Fitting an antibody to a FimD/PapC C-terminal domain

How does a binder grip a surface where aromatic rings and prolines lie among polar side chains? It has to cover the nonpolar parts while finding partners for the polar groups it hides from water. That is the problem posed by this site on a FimD/PapC C-terminal domain-containing protein from Klebsiella.

The target sequence: MKISYQARQGYPLLITVTGAAHPLPFGTEVHDASGRTVGYVGQGGQIYARVEQVRGVLTVRAGEQSCRLAYVLSNGQAETLEQLSLRCE

The starting binder, an antibody Fv: VH: QVQLQQSGPEVVKPGASVKMSCKASGYTFTDFAMHWVRQKPGQGLDWIGYIFAKFDITDYDEKFKGKATLTSDTSTSTAYMELSSLRSEDTAVYYCARAYKKPFSGGGLAYWGQGTLVTVSS VL: DIVMTQSPDSLAVSLGERVTMNCKSSQSLYYAYNGKNYLAWYQQKPGQSPKLLIYWASTRASGVPDRFSGSGSGTDFTLTISSVQAEDVAVYYCQQSFIGLTFGGGTKLEIK

Modelled complex:
């Protein structure tokens, strides 16, 4: 069996966060349900992440601020950037 | 022991493109974003953008979108910036820099390359 | 976007004098949830790359002499050099990292 040399793994996301009590700082880590870092808060408070599943929950923690973001990809195609607007829970 | 070694100076004519490099050593290249910063002669510092190879993320300040393209080669621990459609006002020193702390810049940009001078002259 | 304003544009002092320089952001850089101000200070000597001096507003970076200190919170920040030495001739930049990265315009320090 031959593995492709350079296949991007997972689904790239650009997430606009709503409902956060405070804007999240640039560079804050974003974790998946298993606790792995899958992305970061980018400039302007948007989240850049790459996930392996078409649905799941992301957690963003900065000090005592915590934000759960449940997502479901509408497109589900790898290597196609999916833009989402998710409410901070 | 973190070191960022940038490629040498470039002299180019208006309309040309240049691609410069920033070779990293002393750390795991994919664990940190690489930032790029411009400094025009006698002026301050302008953040251009970053590339974070681990997540295949690039992002740019608005005024550099379409001007700068950031890429990397993880097998050589090298980040690249290409500047296109150069004009005389693009004459500057261009730095690569890495954050002190693990993510992007919460602890400031602690490691800087020596800079690449790009001179655009007719 | 956050605008970073430094003052003064330049200053000249005698060796051994105490120097202060200011940095003001158009928005608060204080994040109450972790108690940090997302503000850094850099020194750039003539012909050299910038060097990180202070991060999180008041934490001295490794290898930076004790005469450098940072203070302030929210929108108003100060870099202090308690006793200026000849090697401190440089331009000093502040930088916010709360929303992207933005540098101030710099304060040039000279020895008279």
């Amino acid at each position: 069996m031959k593995i492709s040399y350079q296949a991007r793994q997972g689904y790239p996301l650009l997430i606009t966060v709503t409902g956060a009590a405070h804007p999240l700082p640039f560079g804050t880590e974003v974790h998946d349900a298993s606790g792995r870092t899958v992305g970061y808060v980018g400039q302007g408070g948007q989240i850049y992440a790459r996930v392996e599943q078409v649905r799941g929950v992301l957690t963003v923690r900065a000090g005592e601020q915590s934000c759960r973001l449940a997502y479901v990809l509408s497109n589900g195609q790898a290597e196609t950037l999916e833009q989402l607007s998710l409410r901070c829970e | 022991q973190v070191q960022l070694q940038q490629s040498g100076p470039e002299v180019v004519k208006p309309g040309a493109s240049v691609k410069m490099s920033c070779k990293a050593s002393g750390y795991t290249f994919t664990d940190f974003a690489m930032h790029w910063v411009r400094q025009k002669p006698g002026q301050g510092l302008d953040w251009i953008g970053y590339i974070f190879a681990k997540f295949d993320i690039t992002d740019y300040d608005e005024k550099f979108k379409g001007k700068a393209t950031l890429t990397s080669d993880t097998s050589t621990s090298t980040a690249y910036m290409e500047l296109s459609s150069l004009r005389s006002e693009d004459t500057a020193v261009y730095y690569c820099a890495r954050a002190y702390k693990k993510p992007f810049s919460g602890g400031g940009l602690a490691y800087w390359g020596q800079g690449t001078l790009v001179t655009v002259s007719s | 976007d956050i605008v970073m304003t430094q003052s003064p544009d330049s200053l000249a002092v005698s060796l051994g004098e105490r120097v202060t320089m200011n940095c003001k952001s158009s928005q608060s850089l204080y994040y109450a949830y972790n108690g940090k101000n997302y503000l850094a200070w850099y020194q750039q000597k003539p012909g050299q790359s910038p060097k990180l001096l202070i991060y999180w507003a008041s934490t001295r970076a490794s290898g930076v002499p004790d005469r450098f200190s940072g203070s302030g919170s929210g929108t108003d920040f100060t870099l202090t050099i308690s006793s200026v030495q000849a090697e401190d001739v440089a331009v000093y930049y502040c930088q916010q990292s709360f929303i992207g990265l933005t540098f101030g315009g710099g304060t040039k320090l000279e020895i008279k």

Binder residues carry H: for the heavy chain or L: for the light, and are numbered sequentially along each chain, not by an antibody scheme. Target residues have no prefix. All structures and binding outcomes here are computed estimates, and none has been measured.

At the start, the heavy chain lies across the strands bearing Y40, Q43, Y48 and R50. The light chain meets the loop from H22 to F26 and a second patch at A62, E64 and Q65. Both chains touch F26. Each step mutates the parent, meaning the best design so far, and is compared with it.

Step 1. L:G100, in CDR-L3, only grazes F26 and Q43. What is the binding verdict on L:G100W? Prediction: unfavorable, with weaker binding. The tryptophan rests against Q43 and makes a backbone hydrogen bond to it, and L:Y33 gains a bond to H22. But H:D59 and H:Y60 lose their bonds to Q43, and L:Y31 leaves H22. The large ring probably disturbs more than it contributes. The parent stays.

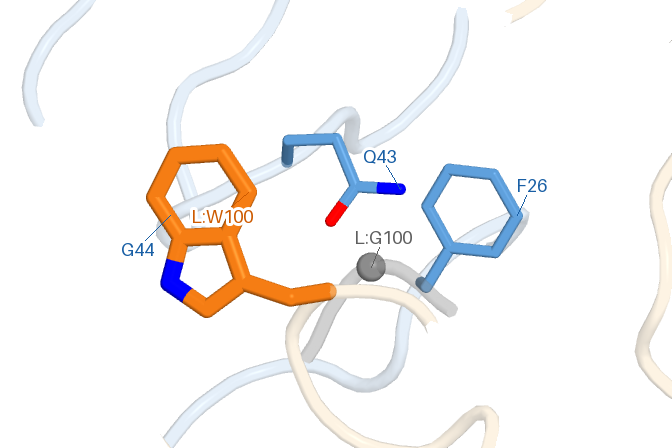
L:G100W near F26, Q43 and G44, with the old side chain in gray, the new one in orange and target residues in blue. Throughout, dashed lines are the polar contacts of just the one model drawn; the description keeps to bonds found in a majority of the models.

Step 2. H:D56, in CDR-H2, forms a salt bridge with R50. Does H:D56M improve complementarity with the target? Prediction: no, binding is about unchanged. Methionine cannot pair with the charge and only brushes R50. The bridge seems to be worth little, perhaps because water competes well for both partners. We keep the aspartate.

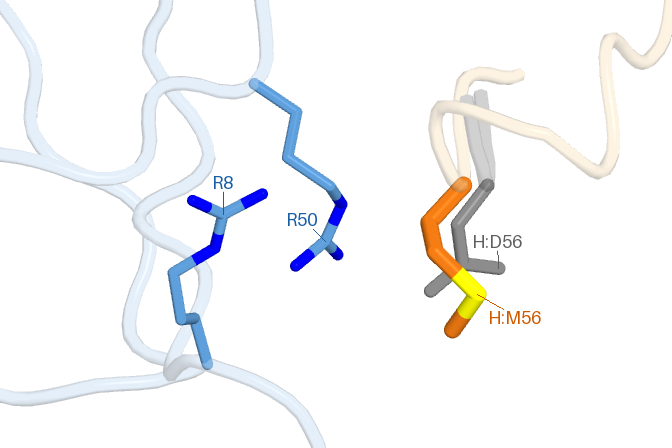
H:D56M shown with the target's R8 and R50.

Step 3. Next door, H:I57 leans against Y48. Could you say whether H:I57K is a favorable change? Prediction: neutral, neither favorable nor harmful. Lysine, with its long hydrocarbon stem, reaches both Y40 and Y48. H:Y50 gains contact and a hydrogen bond with Y40, and H:F55 meets Y48. Meanwhile the R50 salt bridge goes, as do the bonds from H:D59 to Q43 and Y48. Gains and losses appear to cancel, and the parent stands.

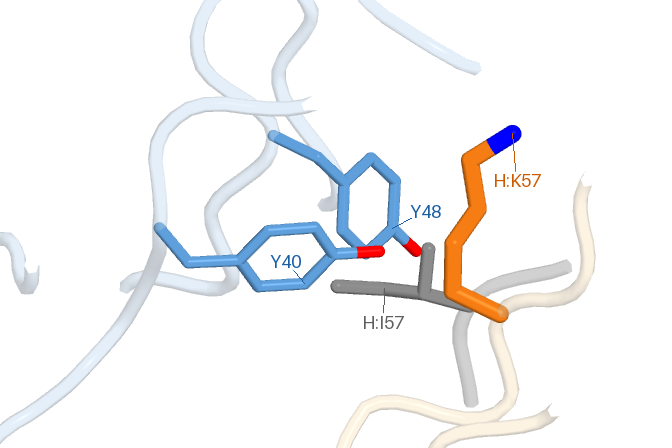
H:I57K beside Y40 and Y48.

Step 4. L:Y31, in CDR-L1, touches H22, P25, A62 and Q65, and hydrogen bonds to Q65. Give a verdict on L:Y31F: tighter, looser or the same? Prediction: looser. Phenylalanine keeps P25 and A62 but loses H22 and Q65, hydrogen bond included. L:Y33 also slips from E64 and L:F98 from H22, while H:D59 loses its bond to Y48. Since only a hydroxyl has been removed, that group probably helps seat the loop. The tyrosine stays.

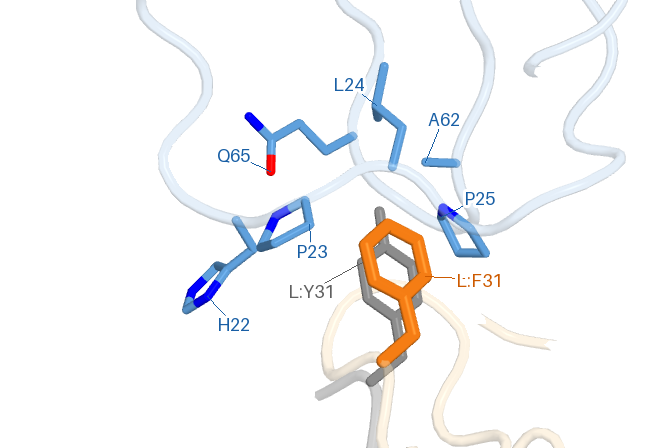
L:Y31F with H22 through P25, A62 and Q65.

Step 5. Take the same tyrosine, which spans from H22 and P25 to A62 and Q65. Does L:Y31S help or hurt? Prediction: it hurts. Serine scarcely reaches P25. L:A32 now meets H22 and L:Y33 meets L24, but the R50 salt bridge is lost, and H:D59 trades its bonds to Q43 and Y48 for one to the Q43 backbone. A hydroxyl apparently needs the ring to carry it across the gap and cover the proline. Serine is dropped.

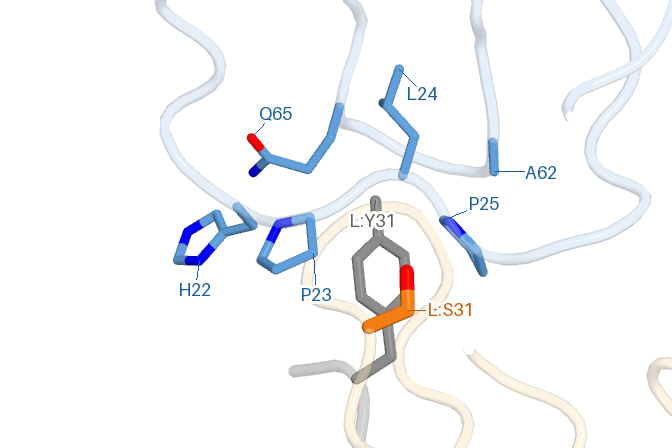
L:Y31S with H22 through P25, A62 and Q65.

Step 6. The parent still has L:Y31, lying against P25 and bonded to Q65. What is the effect of L:Y31D on binding? Prediction: strongly negative. No reliable bound arrangement emerges, so there are no new contacts to read. Aspartate lacks the ring and its reach, and plausibly pays a further price for bringing charge up to the nonpolar P25 and A62. The parent is unchanged.

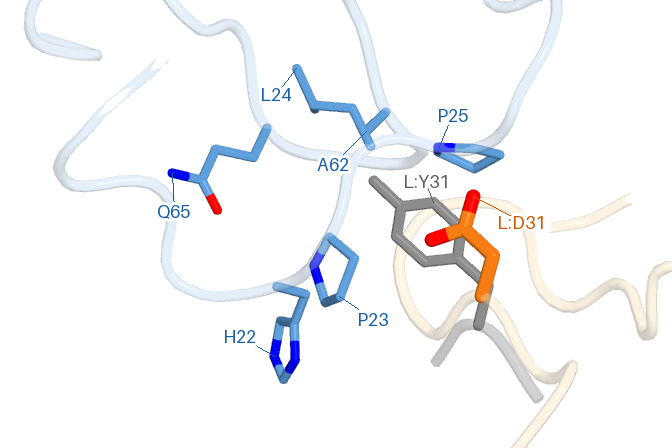
L:Y31D shown with H22 through P25, A62 and Q65.

Step 7. Return to L:G100 and its faint contact with F26 and Q43. What is the verdict on L:G100Y? Prediction: very unfavorable, with much weaker binding. The complex cannot be modelled with confidence. Both aromatic replacements suggest that this spot has little room, or needs the backbone freedom of glycine, though neither idea explains why tyrosine fares worse than the larger tryptophan. Glycine remains.

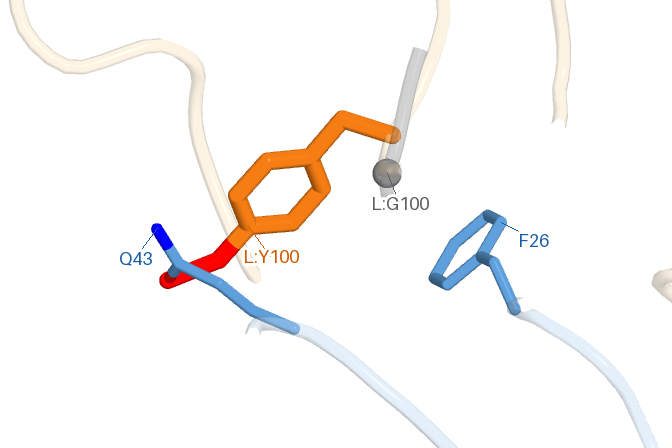
L:G100Y shown with F26 and Q43.

Step 8. Consider L:Y31 again, between the H22 loop and the Q65 patch. Does L:Y31K improve the fit? Prediction: no, binding worsens greatly. Here too the bound geometry is uncertain. Lysine has length, but no flat face to offer P25. With both signs of charge faring so poorly, the likeliest reading is that this position wants a neutral ring with a polar tip. We retain tyrosine.

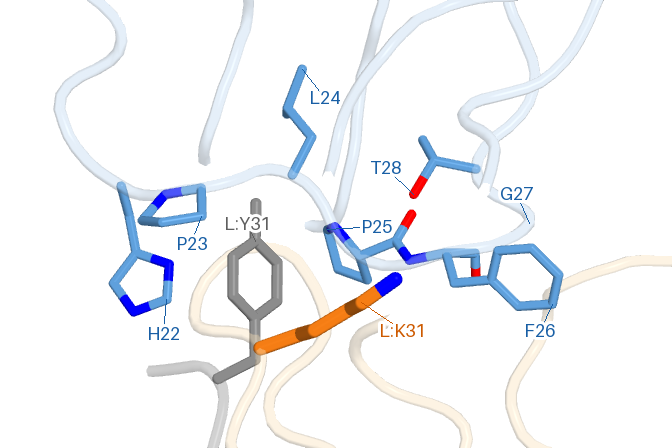
L:Y31K laid onto the parent's pose, with target residues H22 through T28.

Step 9. H:T58 sits in CDR-H2 between H:I57 and H:D59, and makes no lasting contact with the target. Is H:T58I a favorable change? Prediction: yes, favorable. The isoleucine does not engage the target either, but the framework residue H:W47 now lies against F26. The effect seems indirect. Isoleucine suits an extended backbone and may settle this stretch, although the contacts cannot establish that. H:T58I joins the parent.

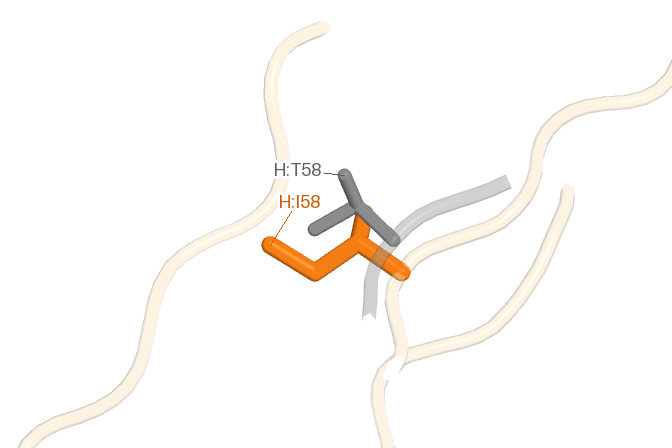
H:T58I, with no target residue near enough to be drawn.

Step 10. L:S97, in CDR-L3, makes only glancing contact with F26. Is binding tighter, looser or the same with L:S97N? Prediction: looser. Asparagine is just as marginal against F26, yet H:W47 loses its new contact with that ring and L:F98 loses P23. The bigger side chain may nudge the loop out of position. Serine is kept.

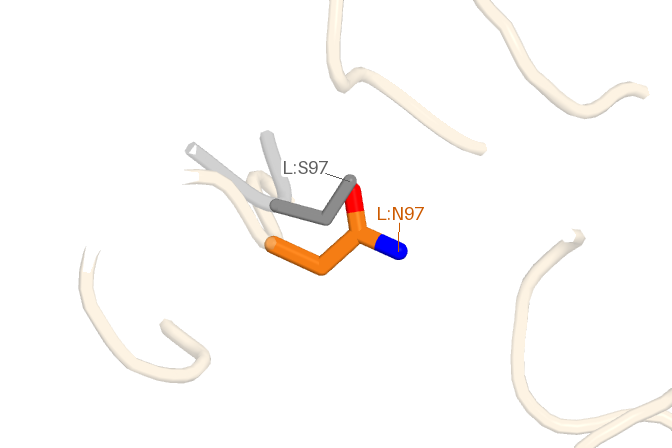
L:S97N, with no target residue within drawing range.

Step 11. L:A32 lies between L:Y31 and L:Y33, without any consistent target contact of its own. Does L:A32P help or hurt? Prediction: it helps. Proline nestles against H22, and L:Y31 gains a hydrogen bond to the backbone of A62. Because proline restricts the backbone, it may hold the flanking tyrosines in a useful shape while adding nonpolar surface. L:A32P is carried forward.

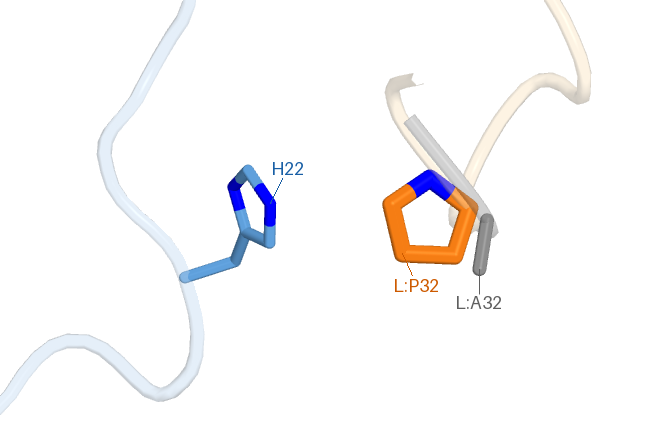
L:A32P next to H22.

Step 12. H:F52, in CDR-H2, rests on Y40. What does H:F52I do to binding? Prediction: neutral. Isoleucine still covers Y40, and H:P103 picks up a contact with E29. Nonpolar bulk seems to be enough here, with no need for an aromatic pairing. As there is no clear gain, phenylalanine stays.

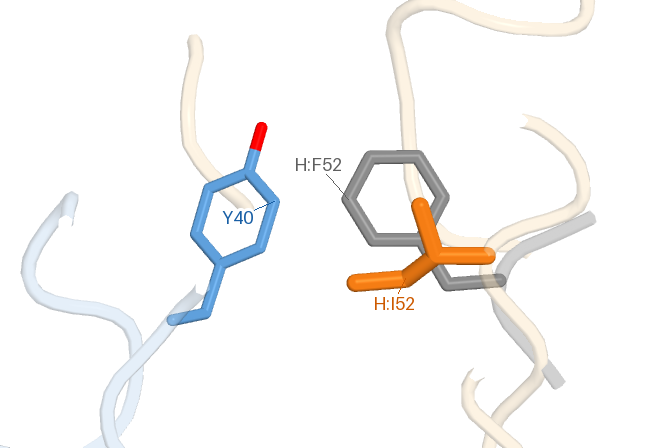
H:F52I beside Y40.

Step 13. H:S105, in CDR-H3, sits against F26 in the current parent. What is the verdict on H:S105T? Prediction: indifferent, with no real change in binding. Threonine keeps the contact, while H:H35 loses its own with F26. There appears to be room for the extra methyl group but no reward for it. The parent stands.

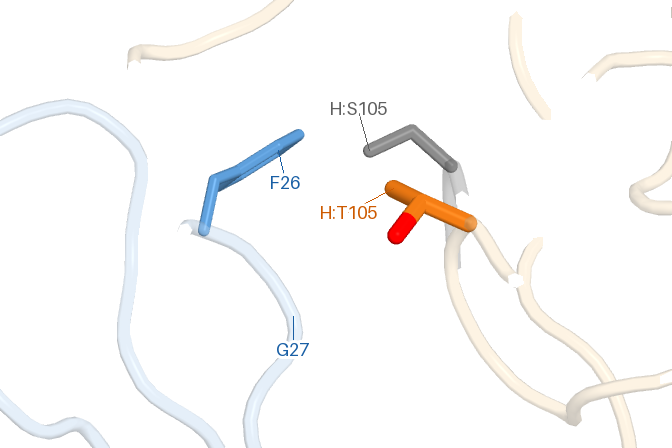
H:S105T with F26 and G27.

Step 14. H:A110, late in CDR-H3, has no regular contact with the target. Does H:A110E improve complementarity? Prediction: no, binding is essentially unchanged. Glutamate also stays clear of the target, and no other contacts shift. The added charge is presumably too far from the site to matter. Alanine remains.

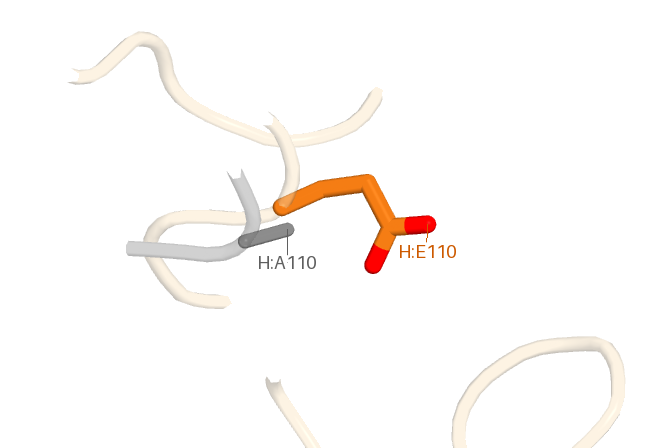
H:A110E, with no target residue close enough to appear.

Step 15. H:F55, in CDR-H2, covers T37, V38 and Y40. H:F104, in CDR-H3, covers F26, G27 and Y40, while L:I99, in CDR-L3, has no persistent target contact. Would you call H:F55L + H:F104L + L:I99N favorable? Prediction: yes, favorable. H:L55 keeps only Y40, H:L104 keeps all its predecessor's partners, and L:N99 hydrogen bonds to the backbone of G44. H:H35 loses F26, and H:D59 rests less closely on Q43, though their hydrogen bond survives. The leucines may fit more easily, or the amide may satisfy an exposed backbone group. Since the mutations arrive together, none can be given the credit alone. All three enter the parent.

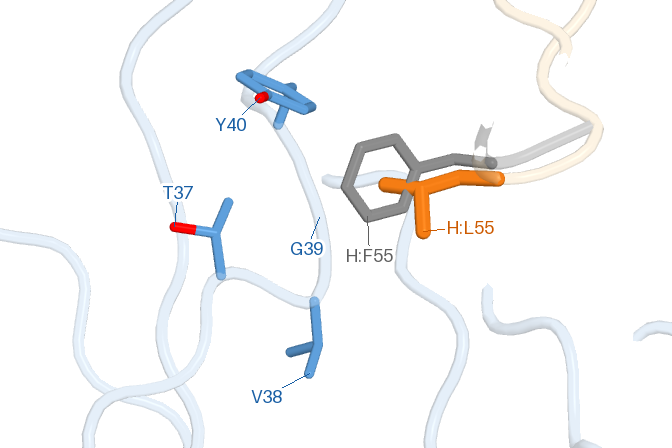
H:F55L, one of this step's mutations, with T37, V38, G39 and Y40.

Step 16. H:D56 still forms its salt bridge with R50. Tighter, looser or the same with H:D56N? Prediction: about the same. Asparagine keeps the shape but removes the charge, and hardly meets R50. This agrees with the methionine result in suggesting that the bridge is dispensable. The parent is retained.

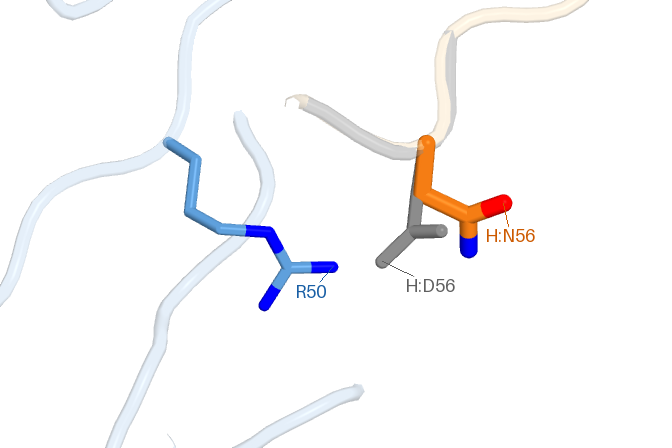
H:D56N near R50.

The best design is therefore the one from step 15, carrying H:F55L + H:T58I + H:F104L + L:A32P + L:I99N. It is predicted to bind far better than the starting antibody, and its interface is modelled with confidence.

Its sequence: VH: QVQLQQSGPEVVKPGASVKMSCKASGYTFTDFAMHWVRQKPGQGLDWIGYIFAKLDIIDYDEKFKGKATLTSDTSTSTAYMELSSLRSEDTAVYYCARAYKKPLSGGGLAYWGQGTLVTVSS VL: DIVMTQSPDSLAVSLGERVTMNCKSSQSLYYPYNGKNYLAWYQQKPGQSPKLLIYWASTRASGVPDRFSGSGSGTDFTLTISSVQAEDVAVYYCQQSFNGLTFGGGTKLEIK

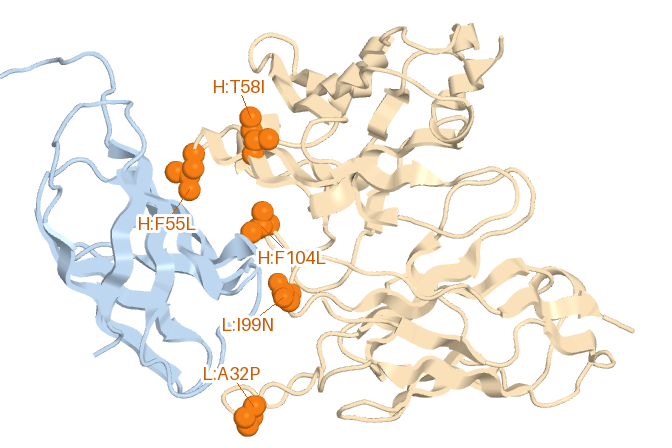
The final complex, with the target in pale blue, the binder in pale orange and the side chains that differ from the start as orange spheres.

So what does this target want from a binder? Against H22, P25, A62 and Q65, the predictions favor tyrosine at L:31, supplying both ring and hydroxyl, with proline beside it at L:32. L:Y33 and L:F98 add backbone hydrogen bonds to E64 and F26, though neither position was varied.

Around F26 and Y40, the modelled interface relies on largely nonpolar cover from H:W47, H:Y50, H:F52, H:L55, H:P103, H:L104 and L:L101. Aliphatic side chains can serve at H:52, H:55 and H:104. At Q43 and G44, the favored design offers hydrogen bonding partners in H:D59, the backbone of H:Y60 and L:N99. Isoleucine is preferred to threonine at H:58, just off the interface, whereas the charge facing R50 appears optional.

The predictions argue against replacing L:Y31, above all with a charged residue, and against crowding CDR-L3 with an aromatic ring at L:100 or asparagine at L:97.